# Tuning a nanobody against a bacterial carrier domain

The target was a bacterial carrier domain-containing protein, possibly just one domain of a longer chain. The site was a helical face with exposed aliphatic side chains, bordered by acidic residues and neighbouring loops.

Target: MTYSSEVPIERAGIIELITTSAQDVLQMRDGAGEQLPVLGEETRLIGQGAILDSLGLVSLIVEVEQRLSDELGINLILADERAMSQKRSPFRSIGALADYICDLIAEQGAHA

Starting nanobody: QLQLVESGGGLVQPGGSLRLSCEASGSTSSILLMAWYRQAPGKQRELVAWIFREVFKDYADSVKGRFTISRDNAKNTVYLQMNSLRPEDTAIYYCAAYTRRRRRLDPHWGKGTPVTVSS

The two are predicted to dock like this:
């Protein structure tokens, strides 16, 4: 058994999925780089120091949702009323988004 | 083919309000998000507001609290409610609709609707 749905979904794996998605979004932008910034869980996605403009953020959200579905079989809508009602935006950093996704996954499993 | 038609621009006094509309037609099922941009004379076009999935939206700092973007997906129409207008809001306002091609957002532009805020 090499990989598959039997491996627990961990925060580190979610961070890697988000980070890879962000790298792809940055690389696909016109004029974007020969050199990408180093990304990690502290990387900001909104506000001061954010690595993406507003449209890049939408691209990232859609890419992450798609990868969660395609690679992990997890169907989540990340940009909805619940996300917008959080006291602090789940989109403030890669780590915050990963935490939010992990919380949604845990809730989905508890109600399944 | 996707087409965008803006309306609602005009002349208004400082402190006044305008509501811009942008109706999309044609290949509208491919639209991922819609946005308003503006371009003042001698300046570059700047993003004013965007909306994704009716509730996920954001604004340029200069208009936050005064402008509200909203979307009616049944009519493929996006709106920009502009309140407390200032002379610096004077610009041509452009509607944009973004479609996703691979992992990129490709913009489609309307013709623009002029807004003048002046006594």
């Amino acid at each position: 058994m090499t990989y598959s749905s039997e491996v627990p979904i961990e925060r580190a794996g979610i961070i890697e999925l988000i980070t890879t998605s962000a790298q792809d979004v940055l690389q696909m932008r016109d004029g974007a780089g020969e050199q990408l910034p180093v990304l990690g869980e502290e990387t900001r996605l909104i506000g001061q120091g954010a690595i993406l403009d507003s449209l890049g953020l939408v691209s990232l959200i859609v890419e992450v949702e798609q990868r969660l579905s395609d690679e992990l079989g997890i169907n989540l809508i990340l940009a909805d009323e619940r996300a917008m009602s959080q006291k602090r935006s789940p989109f403030r950093s890669i780590g915050a988004l990963a935490d939010y996704i992990c919380d949604l996954i845990a809730e989905q499993g508890a109600h399944a | 083919q996707l087409q965008l038609v803006e309306s609602g621009g005009g002349l208004v006094q400082p402190g006044g309000s305008l509501r811009l509309s942008c109706e999309a037609s044609g290949s509208t099922s491919s639209i991922l998000l819609m946005a308003w941009y503006r371009q003042a004379p001698g300046k570059q076009r700047e993003l004013v507001a965007w909306i994704f999935r009716e509730v996920f939206k954001d604004y340029a700092d200069s208009v936050k609290g005064r402008f509200t973007i909203s979307r009616d997906n049944a009519k493929n129409t996006v709106y920009l409610q502009m309140n407390s207008l200032r002379p610096e809001d004077t610009a041509i306002y452009y509607c944009a609709a973004y479609t996703r091609r691979r992992r990129r957002l490709d913009p489609h532009w309307g013709k623009g609707t002029p807004v003048t805020v002046s006594s």

All structures and binding outcomes were computed predictions, and none was checked by experiment. Numbering runs sequentially along each chain, without an antibody scheme. Each mutant was made from the running best and compared with it.

## CDR2 between helix and loop

With F52W+V55K, the nanobody was expected to be a weaker binder than the start. Its Phe52 had covered target Val58, Ile61, Val62 and Ala79, whereas tryptophan kept only Ile61 and Ala79. Lysine also gave up binder Val55's packing against target Asp80 and Glu81, so either substitution could have been responsible.

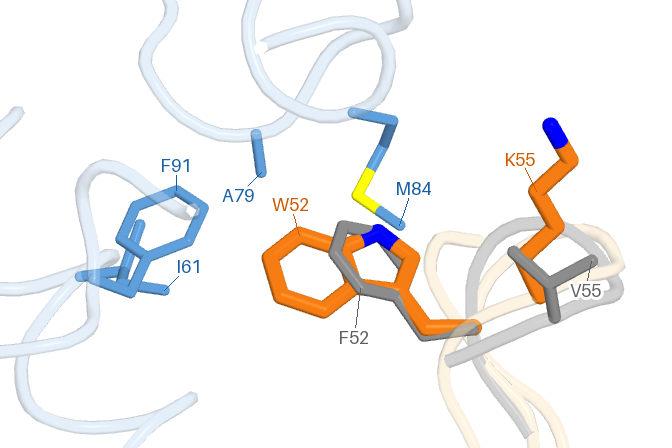
F52W+V55K near target Ile61, Ala79 and Met84, with the old binder overlaid on the new pose, old side chains gray, new ones orange and target residues blue. The close-ups each come from a single predicted structure, whose polar contacts are dashed; the text follows the consensus of the predictions, so the two can differ.

F52V+R53I was expected to give a much weaker binder. It removed both the aromatic ring and binder Arg53's salt bridge to target Glu65, and the complex could no longer be placed reliably.

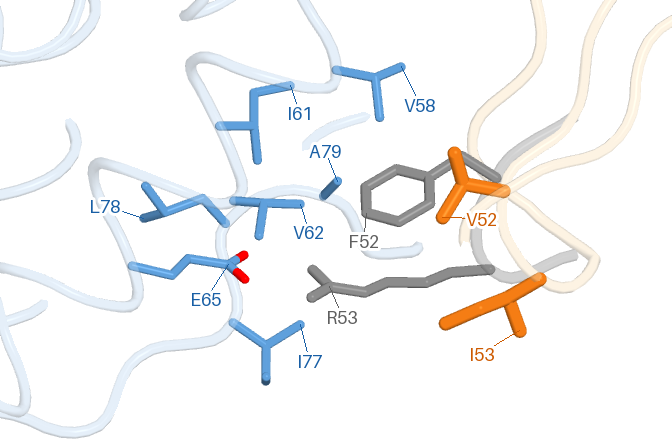
F52V+R53I laid onto the earlier pose, near target Val58, Val62 and Glu65.

R53H alone made for a weaker predicted binder, again with an uncertain pose. Histidine is shorter than arginine and mostly neutral, so it probably could not replace the charge pairing with target Glu65.

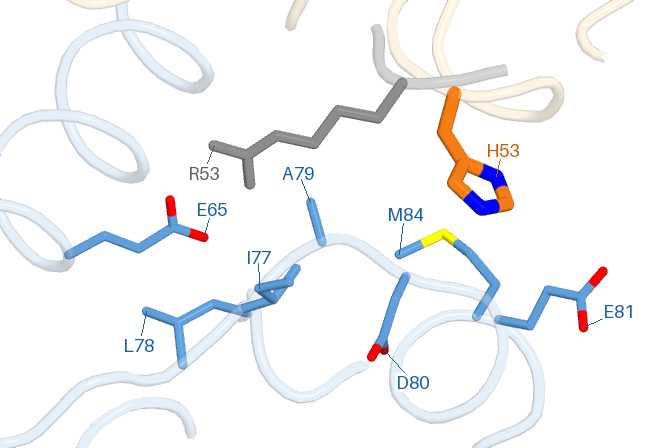
R53H beside target Glu65, Ile77 and Ala79.

## Binder position 56 and the CDR3 edge

Weaker binding was also predicted for F56I+R100D+R104N+L105G. Isoleucine retained target Ala79 and Met84 but lost Ile61 and Phe91. The pose shifted, and both CDR3 salt bridges to target Glu63 disappeared. An aspartate near that acidic residue was plausibly unhelpful, although its effect was not isolated.

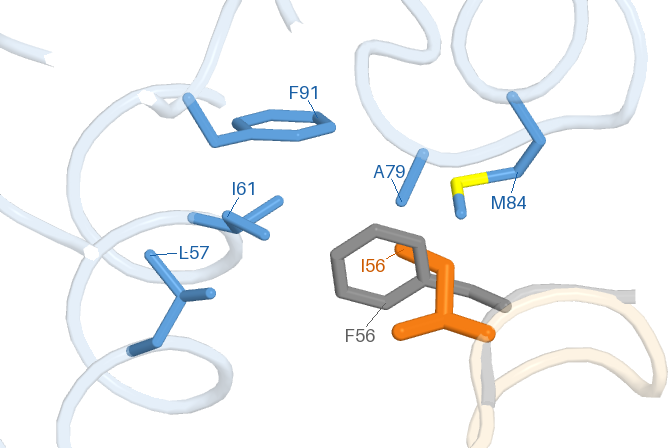
F56I among target Ile61, Ala79, Met84 and Phe91.

R104Y left the expected binding about the same and was not kept. Tyrosine lay against target Met28 just as arginine had, suggesting that this contact did not need a positive charge.

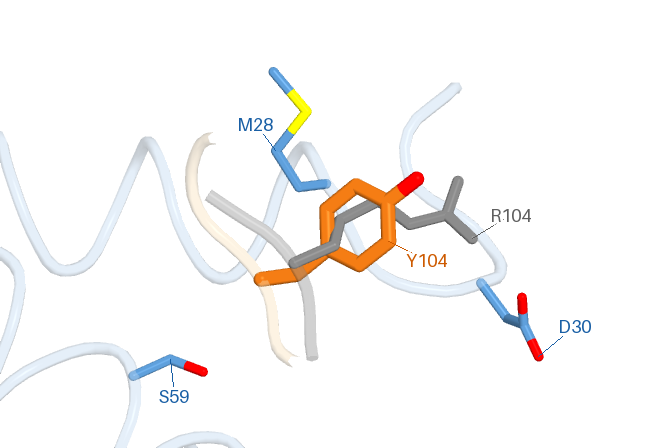
R104Y near target Met28, Asp30 and Ser59.

The F56M mutant was expected to be a stronger binder and became the running best. Methionine preserved the contacts with target Ile61, Met84 and Phe91 while exchanging Ala79 for Leu57. Its flexible, unbranched chain may have fitted this hydrophobic recess better than a rigid ring or the branched isoleucine.

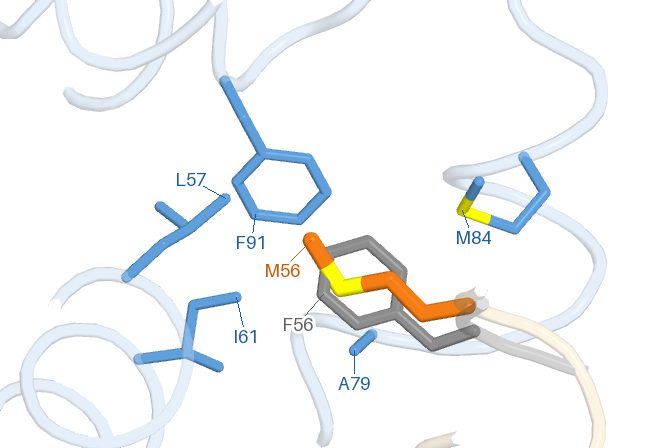
F56M among target Leu57, Ile61, Met84 and Phe91.

## Around binder Phe52 and Arg53

For F52W+Y98F, predicted binding was essentially unchanged, so the running best stood. Tryptophan covered target Val58, Ile61, Val62 and Ala79 this time, although binder Met56 lost several contacts. Binder Phe98 met target Leu55 as tyrosine had, so the hydroxyl seemed dispensable.

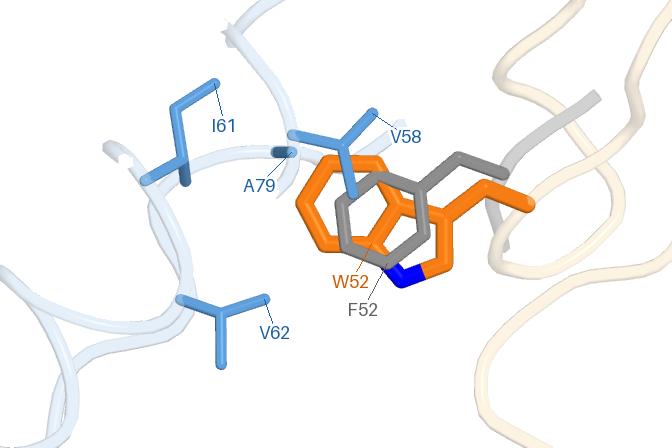
F52W against target Val58, Ile61, Val62 and Ala79.

A much weaker binder was expected from F52M+V55N. Methionine held target Ala79 but lost Val58 and Val62, while asparagine only grazed Glu81 on a stretch where valine had packed. The salt bridge to target Glu65 also vanished, leaving CDR2 with less hold on both sides of the site.

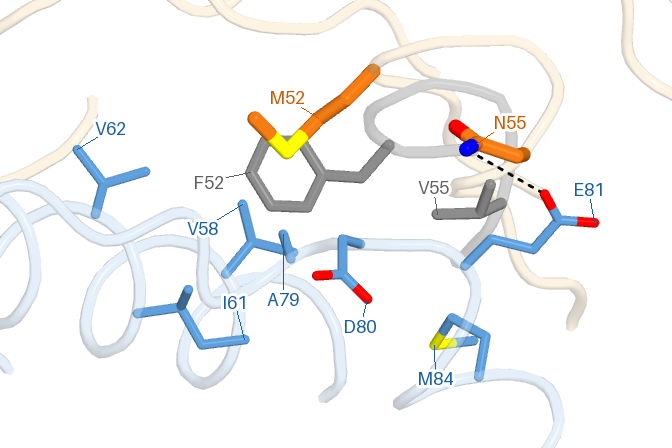
F52M+V55N near target Val58, Val62, Ala79 and Glu81.

R53W sharply weakened predicted binding. Tryptophan could not form the salt bridge to target Glu65 and settled against Asp80 and Met84. In the shifted pose, binder Leu32, Leu33 and Phe52 each lost a helix contact, which the new packing apparently did not repay.

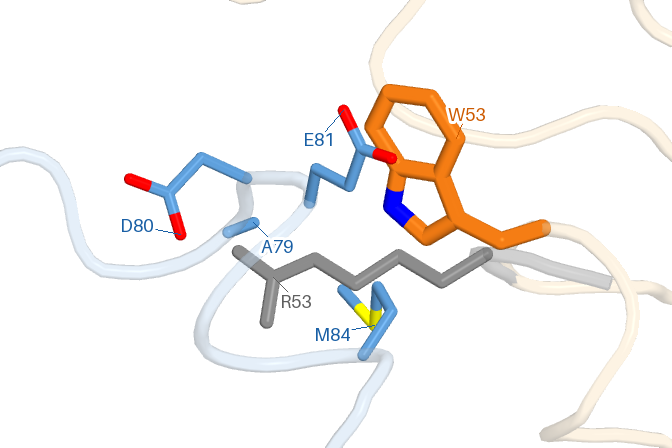
R53W near target Asp80 and Met84, with the old binder overlaid on the new pose.

## CDR1 and CDR3 along the helical face

T28V+L32N+R103Y+R104K was expected to be a stronger binder, and all four substitutions were carried forward. Binder Arg103 had paired with target Asp24 and Glu63 but sat near the positive Arg67. Tyrosine instead packed against target Asp24, Met28 and Glu63, possibly relieving repulsion. Binder Val28 and Asn32 made no lasting contact and Lys104 only brushed the target, but the gain could not be assigned to one substitution.

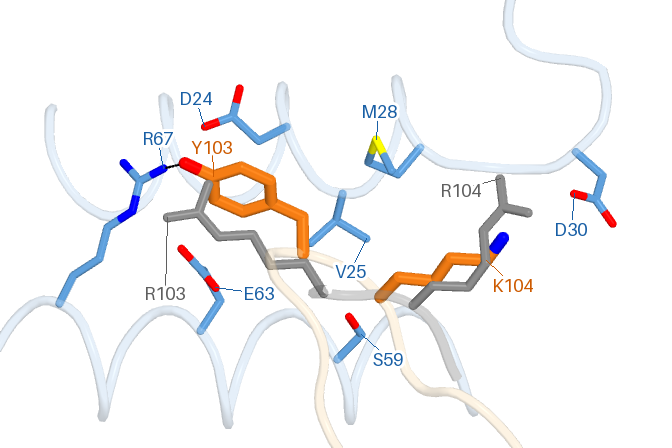
R103Y+R104K near target Asp24, Met28, Glu63 and Arg67.

The prediction for L33D+R53I+Y98M+L105P was a far weaker binder with no dependable pose. Besides removing the partner of target Glu65, it put a charge where binder Leu33 had met target Leu55 and Val58. Burying a carboxylate against hydrocarbon is usually costly and may have contributed.

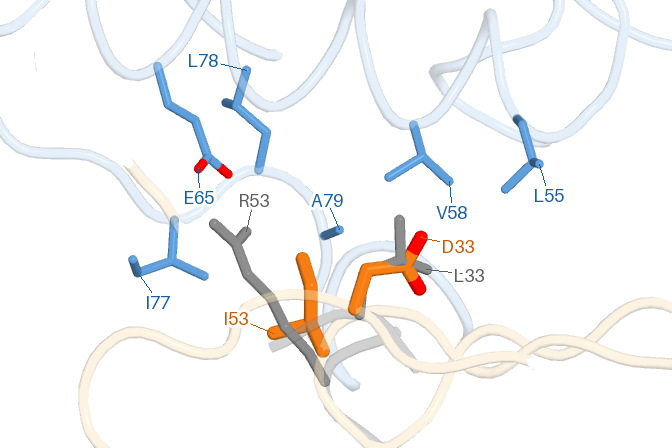
L33D+R53I laid onto the earlier pose, near target Leu55, Val58 and Glu65.

M56Y+Y103K was expected to bind more weakly. Binder Tyr56 gained a hydrogen bond to the backbone of target Met84 but lost Ile61. Binder Lys103 formed a salt bridge with target Asp24 but gave up packing against Met28 and Glu63. The added polar contacts apparently did not compensate.

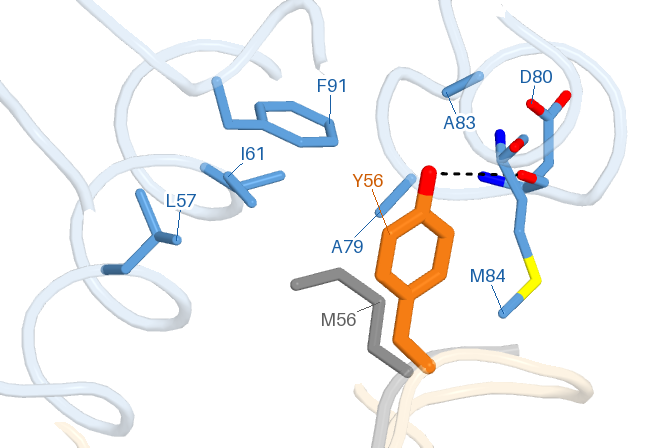
M56Y among target Ile61, Asp80, Met84 and Phe91.

W50Y+R53N+R100L+L105P produced a much weaker predicted binder. Tyrosine preserved binder Trp50's packing but not its hydrogen bond to target Ser54. The salt bridges to target Glu65 and Glu63 were gone, as was binder Leu105's contact with target Val58 and Ser59. These simultaneous losses could not be weighed separately.

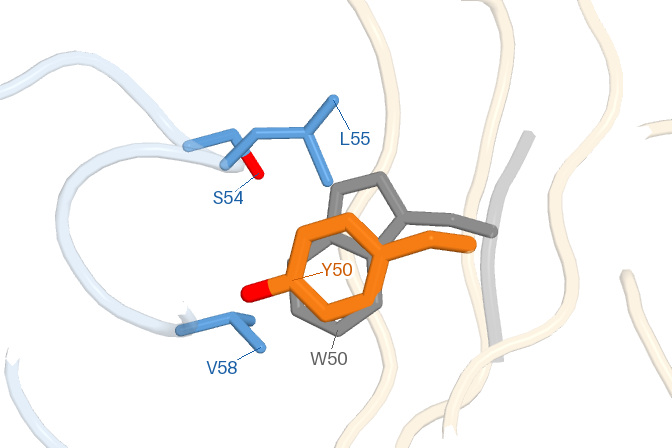
W50Y beside target Ser54, Leu55 and Val58.

## The CDR2 turn and its surroundings

On its own, F52L was expected to make a much weaker binder. Leucine still reached target Val58 and Ala79 but missed Val62, and binder Leu33 lost target Leu55. Hydrophobicity alone seemed insufficient here. The earlier tolerance of tryptophan alongside Y98F also pointed to a need for a broad aromatic face.

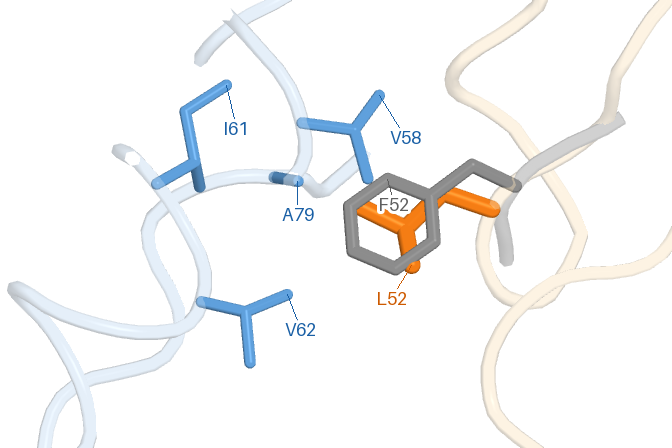
F52L against target Val58, Val62 and Ala79.

With E54G+K57I, a stronger binder was expected, and this became the running best. Neither position had a persistent target contact before or after, and the only addition was binder Arg53 resting against target Ala79. The contacts did little to explain the gain. Glycine may have eased the turn, or isoleucine may have favoured the adjoining strand.

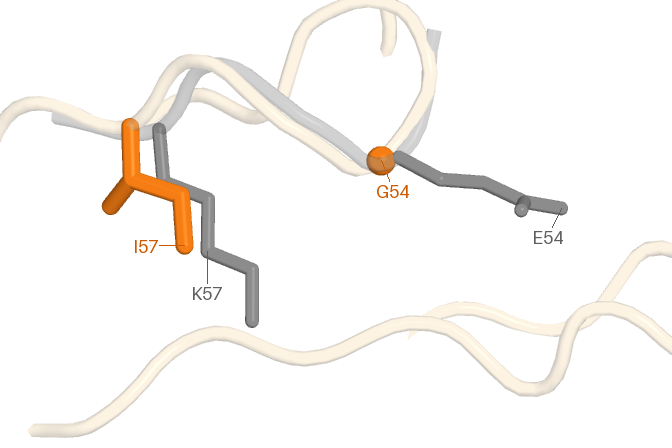
E54G+K57I, with no target residue close enough to be drawn.

L33Y+V55K was predicted to bind far more weakly. Tyrosine retained target Leu55 and Val58 and added a hydrogen bond to Ser54, though binder Trp50 lost its contact with target Leu55. Lysine surrendered valine's close packing against target Asp80, Glu81 and Met84. Nearby acidic residues thus did not guarantee lysine a salt bridge, although V55K was never tested alone.

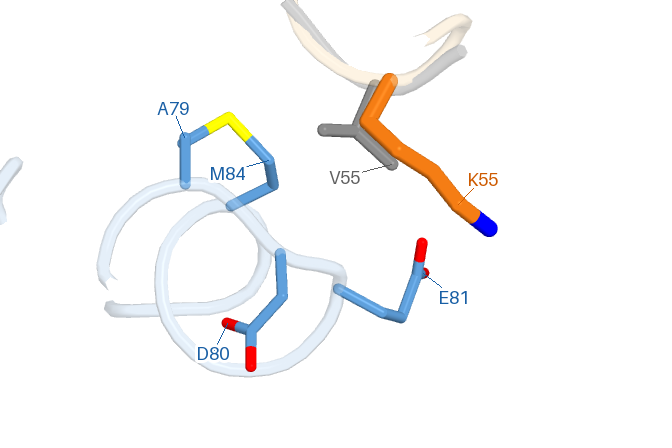
V55K near target Asp80, Glu81 and Met84.

From F52P came a much weaker expected binder whose placement was unresolved. Proline removed the ring that had covered target Val58, Val62 and Ala79, and may also have distorted the CDR2 backbone.

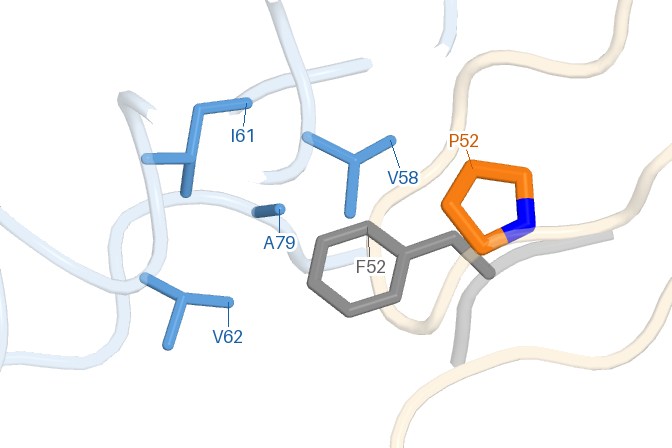
F52P laid onto the earlier pose, near target Val58, Val62 and Ala79.

R53Y, too, was expected to be a far weaker binder. Tyrosine kept the contact with target Ala79 but lost the salt bridge to Glu65, and binder Arg100 lost its own to target Glu63. As with histidine and tryptophan, a ring seemed a poor replacement for arginine's reach and charge.

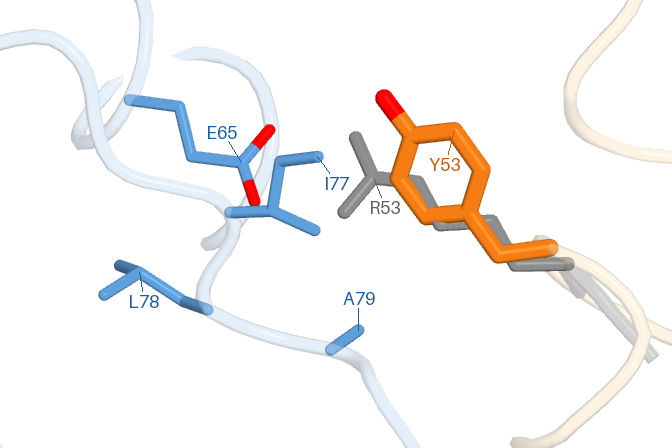
R53Y beside target Glu65, Ile77 and Ala79.

G54D+R102G made no appreciable difference to expected binding and was not adopted. Binder Asp54 still had no stable target contact, and Gly102 only skimmed target Gln66. Binder Arg100 traded its salt bridge with target Glu63 for a hydrogen bond to Gln66, while extra packing by binder Tyr103 may have helped balance the exchange.

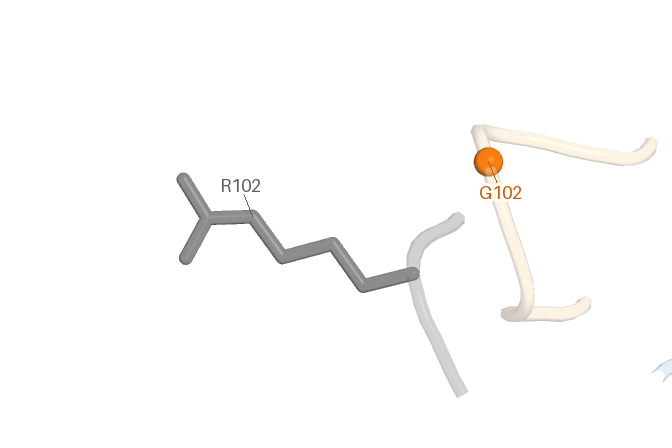
R102G, with the old binder overlaid on the new pose and no target residue close enough to be drawn.

## The interface as a whole

The overall best design combined T28V+L32N+E54G+F56M+K57I+R103Y+R104K. It was expected to be a much stronger binder than the start, and its interface was modelled with confidence.

Final nanobody: QLQLVESGGGLVQPGGSLRLSCEASGSVSSINLMAWYRQAPGKQRELVAWIFRGVMIDYADSVKGRFTISRDNAKNTVYLQMNSLRPEDTAIYYCAAYTRRRYKLDPHWGKGTPVTVSS

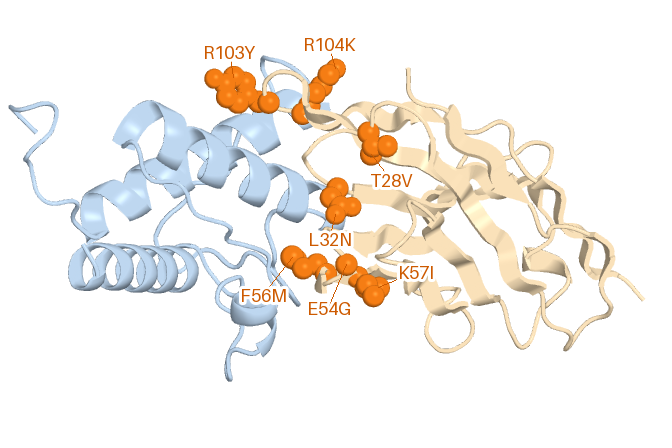
The final complex, with the target pale blue, the binder pale orange and side chains that differ from the start as orange spheres.

The predictions favoured an interface carried by CDR2, with the clearest evidence at three binder positions. These were an aromatic ring at 52 over target Val58, Val62 and Ala79, arginine at 53 paired with target Glu65, and flexible methionine at 56 among target Ile61, Met84 and Phe91.

Support for the surrounding positions came from combined substitutions and was less certain. Binder Leu33, Trp50 and Leu105 covered the helix around target Val58, with the tryptophan also hydrogen bonding to target Ser54. Binder Val55 fitted against target Asp80, Glu81 and Met84, while binder Arg100 and a neutral Tyr103 shared target Glu63. Binder positions 54, 102 and 104 appeared more permissive.

The predictions argued against replacing binder Arg53 or putting a non-aromatic residue at 52. More tentatively, they disfavoured polar or charged side chains at binder position 55 and aspartate at 33 or 100.